Side-chain variants of a nanobody against an Enterobacterales transcriptional regulator

The target is "Transcriptional regulatory protein, C terminal" from Enterobacterales.

Target sequence: MKYIINLIITFDPDSRLLMLRDNDQLTIGLSKPGNRLLIELVKNNRNELTRETLIKHVWEDYGFSPSSATLSNHISELRKAFEALGVSKDILLTVPRVGFKMDAEIHPETKPPKEDGSVEMVAPRGYHE

Starting nanobody (VHH), numbered sequentially along the chain: QVQLVETGGGLVQPGGSLRLSCTASGFTFSKYYMNWVRQAPGKGLEWLSLINHIVGFISYADSVKGRFTISRDNAKNTLYLQMNSLQPDDTAVYFCARATGLLIGTGTVRFDHWGQGTQVTVSS

The predicted pose of the binder on its target:
Amino acid sequence: MKYIINLIITFDPDSRLLMLRDNDQLTIGLSKPGNRLLIELVKNNRNELTRETLIKHVWEDYGFSPSSATLSNHISELRKAFEALGVSKDILLTVPRVGFKMDAEIHPETKPPKEDGSVEMVAPRGYHE
Amino acid sequence: QVQLVETGGGLVQPGGSLRLSCTASGFTFSKYYMNWVRQAPGKGLEWLSLINHIVGFISYADSVKGRFTISRDNAKNTLYLQMNSLQPDDTAVYFCARATGLLIGTGTVRFDHWGQGTQVTVSS
């Protein structure tokens, strides 16, 4: 199932992709844990989620033992993805001493998936900044 | 039909500067992330820089950070690369490339079109 976030972003959990609804010519890819993290935030939109709940659902339930920084690093990944789309990262809030909260308008997408564009050569890896 | 045309290459002495331009046509330039990539003689492709569609996200390879500046003018459908402090190792064919995907976690960029390139030669 795809989600429409704030009427402007399409999130496709199956492909781990974000894109703008009015600009389907560029996709932003998420890591597997980043994708699971966004799914948890979307499903619990506007509710505070504790760090312990997020760590359990995103990592421990899948057999991983994350470090103390792992959650924060993947929150940063999500914020960078929104920034790369040119969209405010304010939809993903830090709740001091508790955890994180997504605060957005979220709807399921009801239209058929768009076909992909042409297949291209993958450029050498650039540096993350 | 998608077209990307690079210009502005040439011969320059070490320490010199050049400004490359890439003129786009056949697509809505302002909807795409754009990149510079180069290929040195006998070498593989090296990604250099990316700029998003509204100039809100810019990234550089370590090899050019601080020396090269990517920019774009969406009204002119033009991508730019300002190259300063050029060295012989910067000798390459330079391509602009249209991105279709960015994988944030790994920094991987996927391209679907690029131009024929412009030669930059840095030599004494």

All structures and shifts in binding described here are computed predictions, not laboratory observations.

The first variant, F57R, replaces an aromatic ring in the binder's CDR2 with a positively charged side chain. The starting design, which serves as the parent sequence, cannot be placed reliably on the target, so Phe57 has no assignable contacts. Predicted binding is reduced. The variant's placement is also uncertain, leaving no structural explanation, and Phe57 is retained.

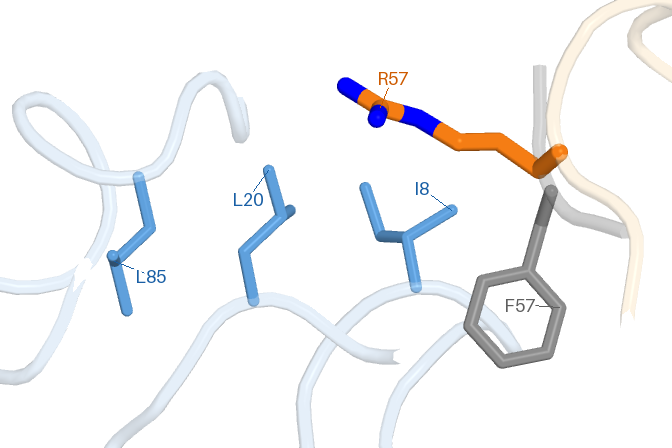
F57R near target Ile8, Leu20 and Leu85, with the parent overlaid on the variant's pose, the old side chain in gray, the new one in orange and target residues in blue. Throughout, dashed lines are the polar contacts of just the one model drawn; a bond that most other predictions lack is treated as absent in the text.

D112Q exchanges an acid in CDR3 for a longer, neutral amide, again at a position whose partners are undefined. The variant comes out behind in the prediction. It has no dependable binding mode from which to infer a cause, and Asp112 stays.

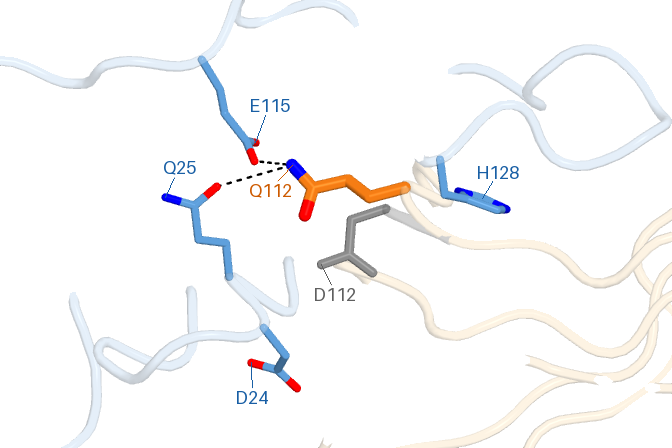
D112Q with target Asp24, Gln25, Glu115 and His128, the parent overlaid on the variant's pose.

L103E puts a carboxylate in place of a CDR3 leucine, whose contacts are likewise unresolved. Predicted affinity increases. The nanobody now adopts a well-defined pose, with its Glu103 resting against target Gly29. A partly exposed site may suit a polar side chain better than a hydrophobic one, although no salt bridge is evident. L103E enters the parent sequence.

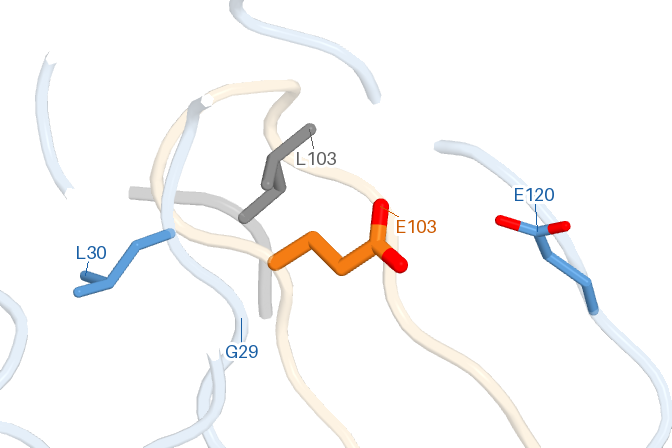
L103E beside target Gly29, Leu30 and Glu120.

F111L substitutes a smaller aliphatic group for binder Phe111, a CDR3 residue with no persistent target contact. Predicted binding is essentially unchanged. Leu111 does not engage the target either. Elsewhere, binder Lys31 gains packing against target Gln25, while binder Arg110 loses its hydrogen bond to target Thr27. These effects may offset each other, and the change is not adopted.

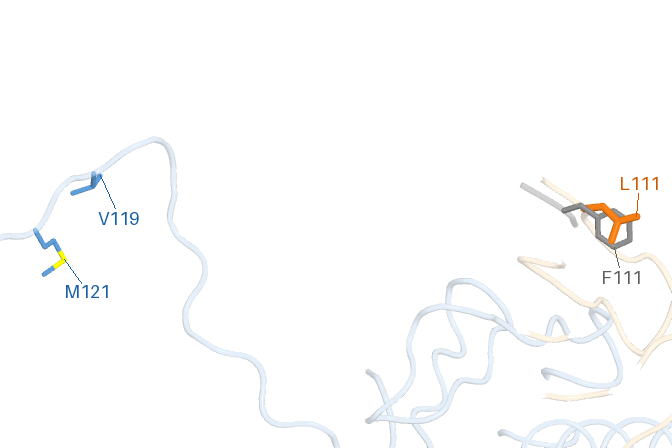
F111L with target Val119 and Met121.

D112M places a flexible, nonpolar side chain at binder Asp112, which makes no lasting contact with the target in the parent. Predicted affinity decreases sharply. The complex no longer has a reliable arrangement, and the change is dropped. Since both glutamine and methionine are unfavorable here, the aspartate may support the conformation of CDR3, though the interface contacts do not establish this.

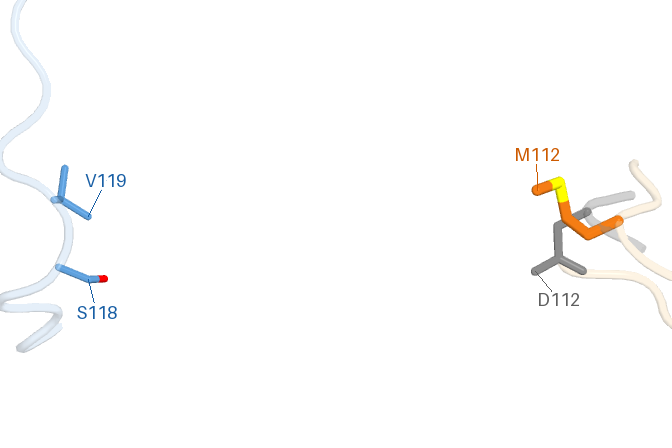
D112M with target Ser118 and Val119.

L102S introduces a small hydroxyl side chain into CDR3. In the parent, Leu102 lies against target Ile28, and its backbone hydrogen-bonds to the backbone of Thr27 and Gly29 in the same target strand. The variant falls far behind in the prediction. Its position on the target becomes uncertain, suggesting that the leucine's nonpolar packing helps hold the loop along the strand. Leu102 is kept.

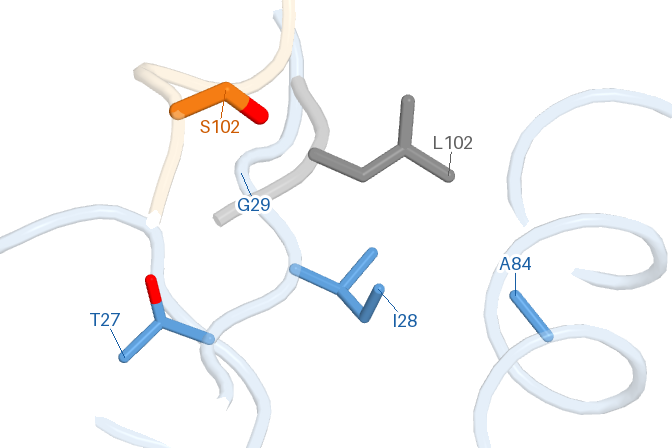
L102S with target Thr27, Ile28, Gly29 and Ala84, the variant overlaid on the parent's pose.

G56T adds a branched, hydroxyl-bearing side chain in CDR2, where Gly56 only grazes Glu83 on a target helix. Predicted binding is improved. Binder Thr56 forms a hydrogen bond to the backbone of that glutamate, which plausibly steadies CDR2 against the helix. G56T is carried forward alongside L103E.

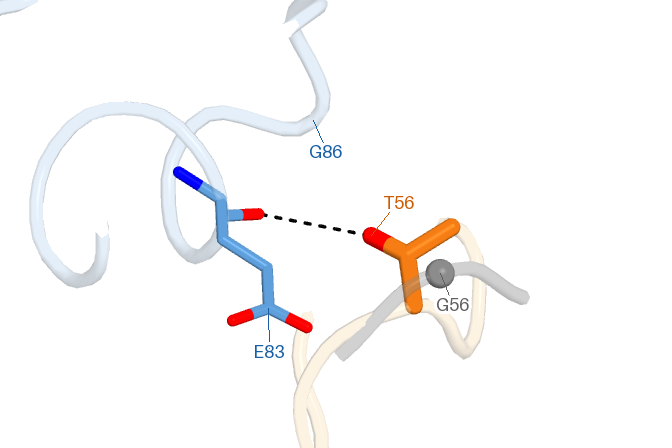
G56T beside target Glu83 and Gly86.

T100I keeps a branched side chain in CDR3 but removes its hydroxyl. Binder Thr100 is hydrogen-bonded to target Thr27, backbone to backbone. The prediction puts this variant about level with the parent. Ile100 still bonds to Thr27 through its own main chain, which probably explains the tolerance. The parent sequence keeps threonine.

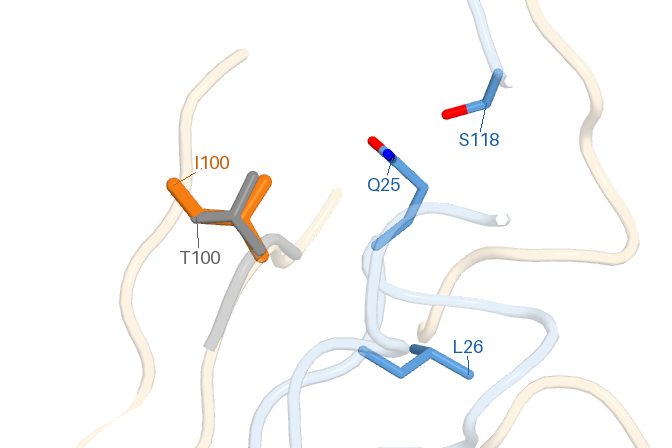
T100I with target Gln25, Leu26 and Ser118.

V55G removes the side chain of Val55, a CDR2 residue that has no consistent partner on the target. The variant comes out ahead in the prediction. Gly55 has no such partner either, but the nanobody shifts its pose. Direct contacts do not account for the gain; glycine may allow the loop a more favorable backbone conformation. V55G joins the parent sequence.

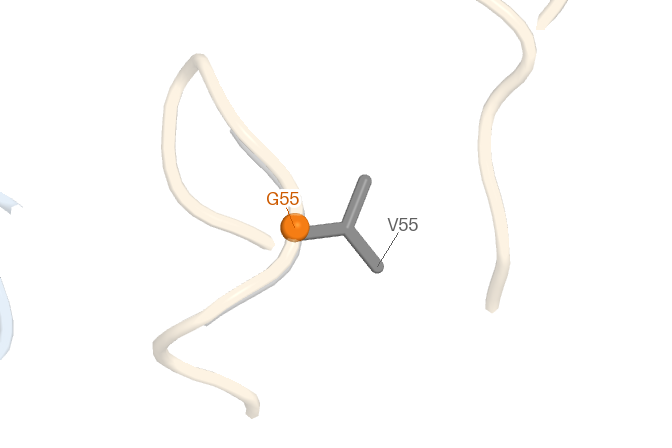
V55G, with no target residue near enough to be drawn.

L102E brings a negative charge to binder Leu102, which still contacts target Ile28 and pairs with the backbone of target Thr27 and Gly29. Predicted binding is greatly reduced. Glu102 preserves the backbone hydrogen bonds but loses the Ile28 packing, and binder Lys31 loses its contact with target Gln25. Taken with the serine result, this suggests that strand pairing is insufficient without a nonpolar side chain to cover Ile28. Leucine remains in place.

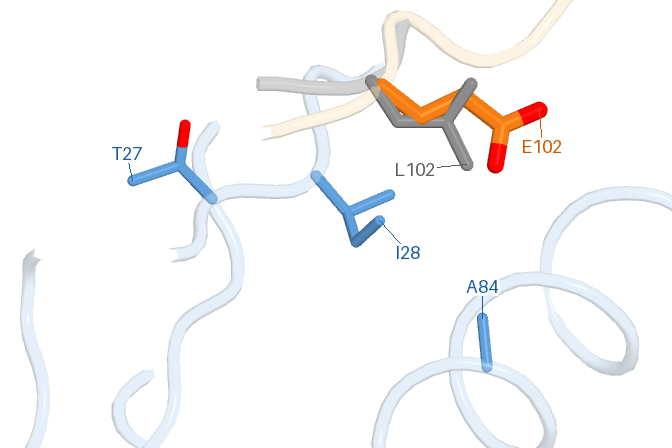
L102E beside target Thr27, Ile28 and Ala84.

E103I replaces binder Glu103, which rests on target Gly29, with a branched hydrocarbon. Predicted affinity decreases. Ile103 makes the same contact, so lost packing is not an evident cause. Glutamate has now outperformed both leucine and isoleucine, consistent with a preference for polarity or negative charge here, and it is retained.

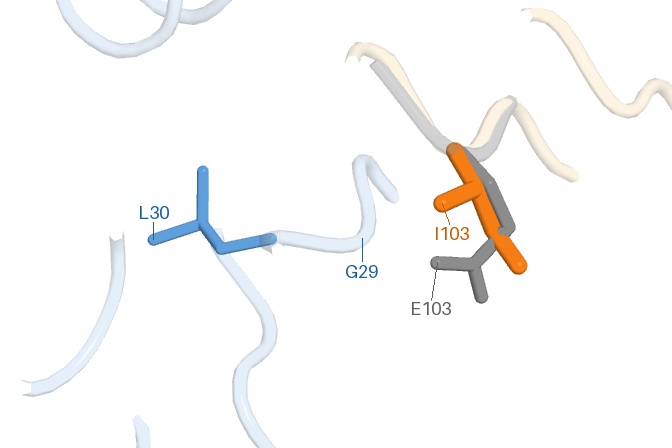
E103I beside target Gly29 and Leu30.

T56I swaps the hydroxyl of binder Thr56 for an ethyl group. In the parent's current pose, this threonine only brushes target Glu83 and Gly86, and its earlier hydrogen bond is no longer evident. The variant comes out behind in the prediction. Ile56 maintains no contact with the target. A small polar group may fit this edge of the interface better than either isoleucine or glycine, and Thr56 stays.

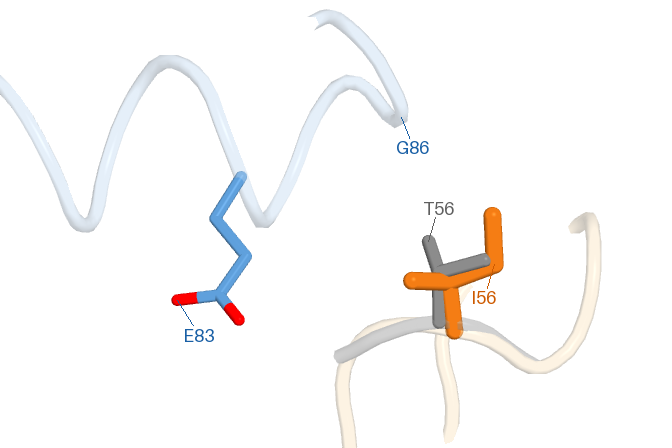
T56I with target Glu83 and Gly86.

R110Y sets an aromatic ring in place of CDR3 Arg110, which hydrogen-bonds to target Thr27. Predicted affinity holds about steady. The pose moves, and Tyr110 makes only glancing contact with target Val119 and Met121. The arginine's hydrogen bond therefore seems dispensable, as the F111L result also suggests. The change is not carried forward.

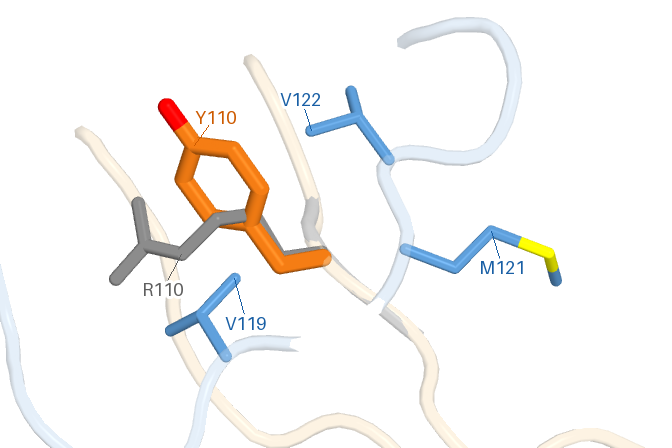
R110Y with target Val119, Met121 and Val122, the parent overlaid on the variant's pose.

G101M adds a long side chain at CDR3 Gly101, which lightly contacts target Leu26 and Thr27. Predicted binding is about the same. In a shifted pose, Met101 skims those residues as well as target Leu17 and Gly29, while binder Glu103 loses its packing on Gly29. The added bulk appears to be accommodated without finding a snug fit, and the parent keeps glycine.

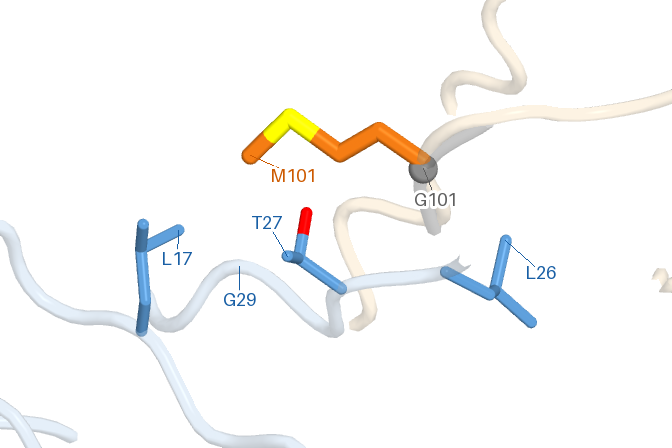
G101M with target Leu17, Leu26, Thr27 and Gly29, the parent overlaid on the variant's pose.

Y33I exchanges a CDR1 aromatic residue for a shorter aliphatic one. Binder Tyr33 sits against target Leu26, Ile28 and Ala84 and hydrogen-bonds to the backbone of target Ala84 and Leu85. Predicted affinity increases. Ile33 retains only the Leu26 contact, but the pose adjusts and binder His53 now also meets Leu26. The smaller residue may let CDR1 and CDR2 settle together on this hydrophobic surface, outweighing the lost interactions. Y33I is adopted.

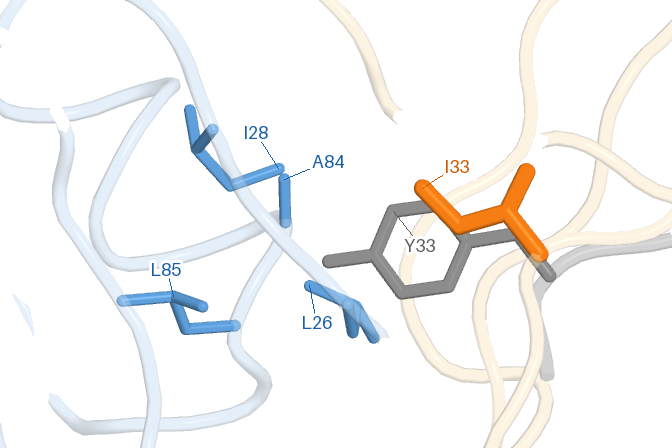
Y33I beside target Leu26, Ile28, Ala84 and Leu85.

The best design of the series carries Y33I/V55G/G56T/L103E. It comes out far ahead of the starting nanobody in the prediction, and its interface is modelled with confidence.

Final sequence: QVQLVETGGGLVQPGGSLRLSCTASGFTFSKYIMNWVRQAPGKGLEWLSLINHIGTFISYADSVKGRFTISRDNAKNTLYLQMNSLQPDDTAVYFCARATGLEIGTGTVRFDHWGQGTQVTVSS

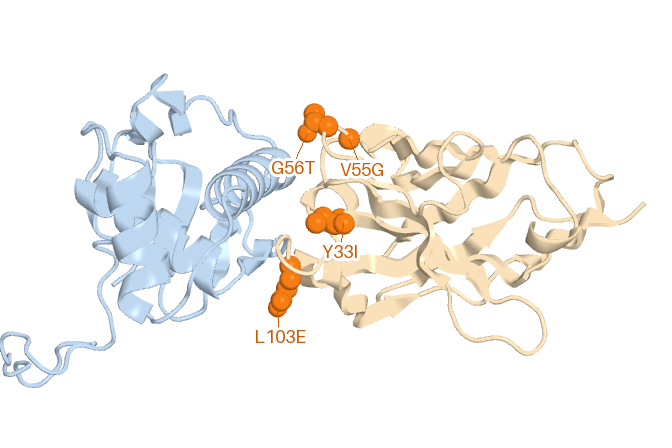
The whole final complex, with the target in pale blue, the binder in pale orange and side chains that differ from the start as orange spheres.

The predictions favor a binder that lays CDR3 along the target strand from Thr27 to Gly29, using backbone hydrogen bonds from binder positions 100, 102 and 104. Position 100 accepts threonine or isoleucine, whereas position 102 appears to need a hydrophobic side chain such as leucine against target Ile28. Binder Ile104, which is not varied here, bridges Ile28 and the target helix at Glu77, Lys80 and Ala81.

CDR1 and CDR2 cover the neighboring surface. Binder Ile33, favored over the larger tyrosine, contacts target Leu26, and binder His53 lies against target Leu20, Leu26 and Leu85. Binder Lys31 and Tyr32 supply packing and hydrogen bonds to the target loop bearing Asn23 and Gln25. Around the end of the helix, binder Asn52 bonds to the backbone of target Ala84, binder Phe57 covers target Glu83 and Ala84, and binder Ile54 meets target Gly86.

Outside these main contacts, the predictions favor a binder with glycine at 55, threonine at 56, glutamate at 103 and aspartate at 112, and they are indifferent to the changes tried at 101, 110 and 111. They argue against arginine at 57, isoleucine at 56, aliphatic residues at 103 and glutamine at 112, and most strongly against methionine at 112 and serine or glutamate at 102.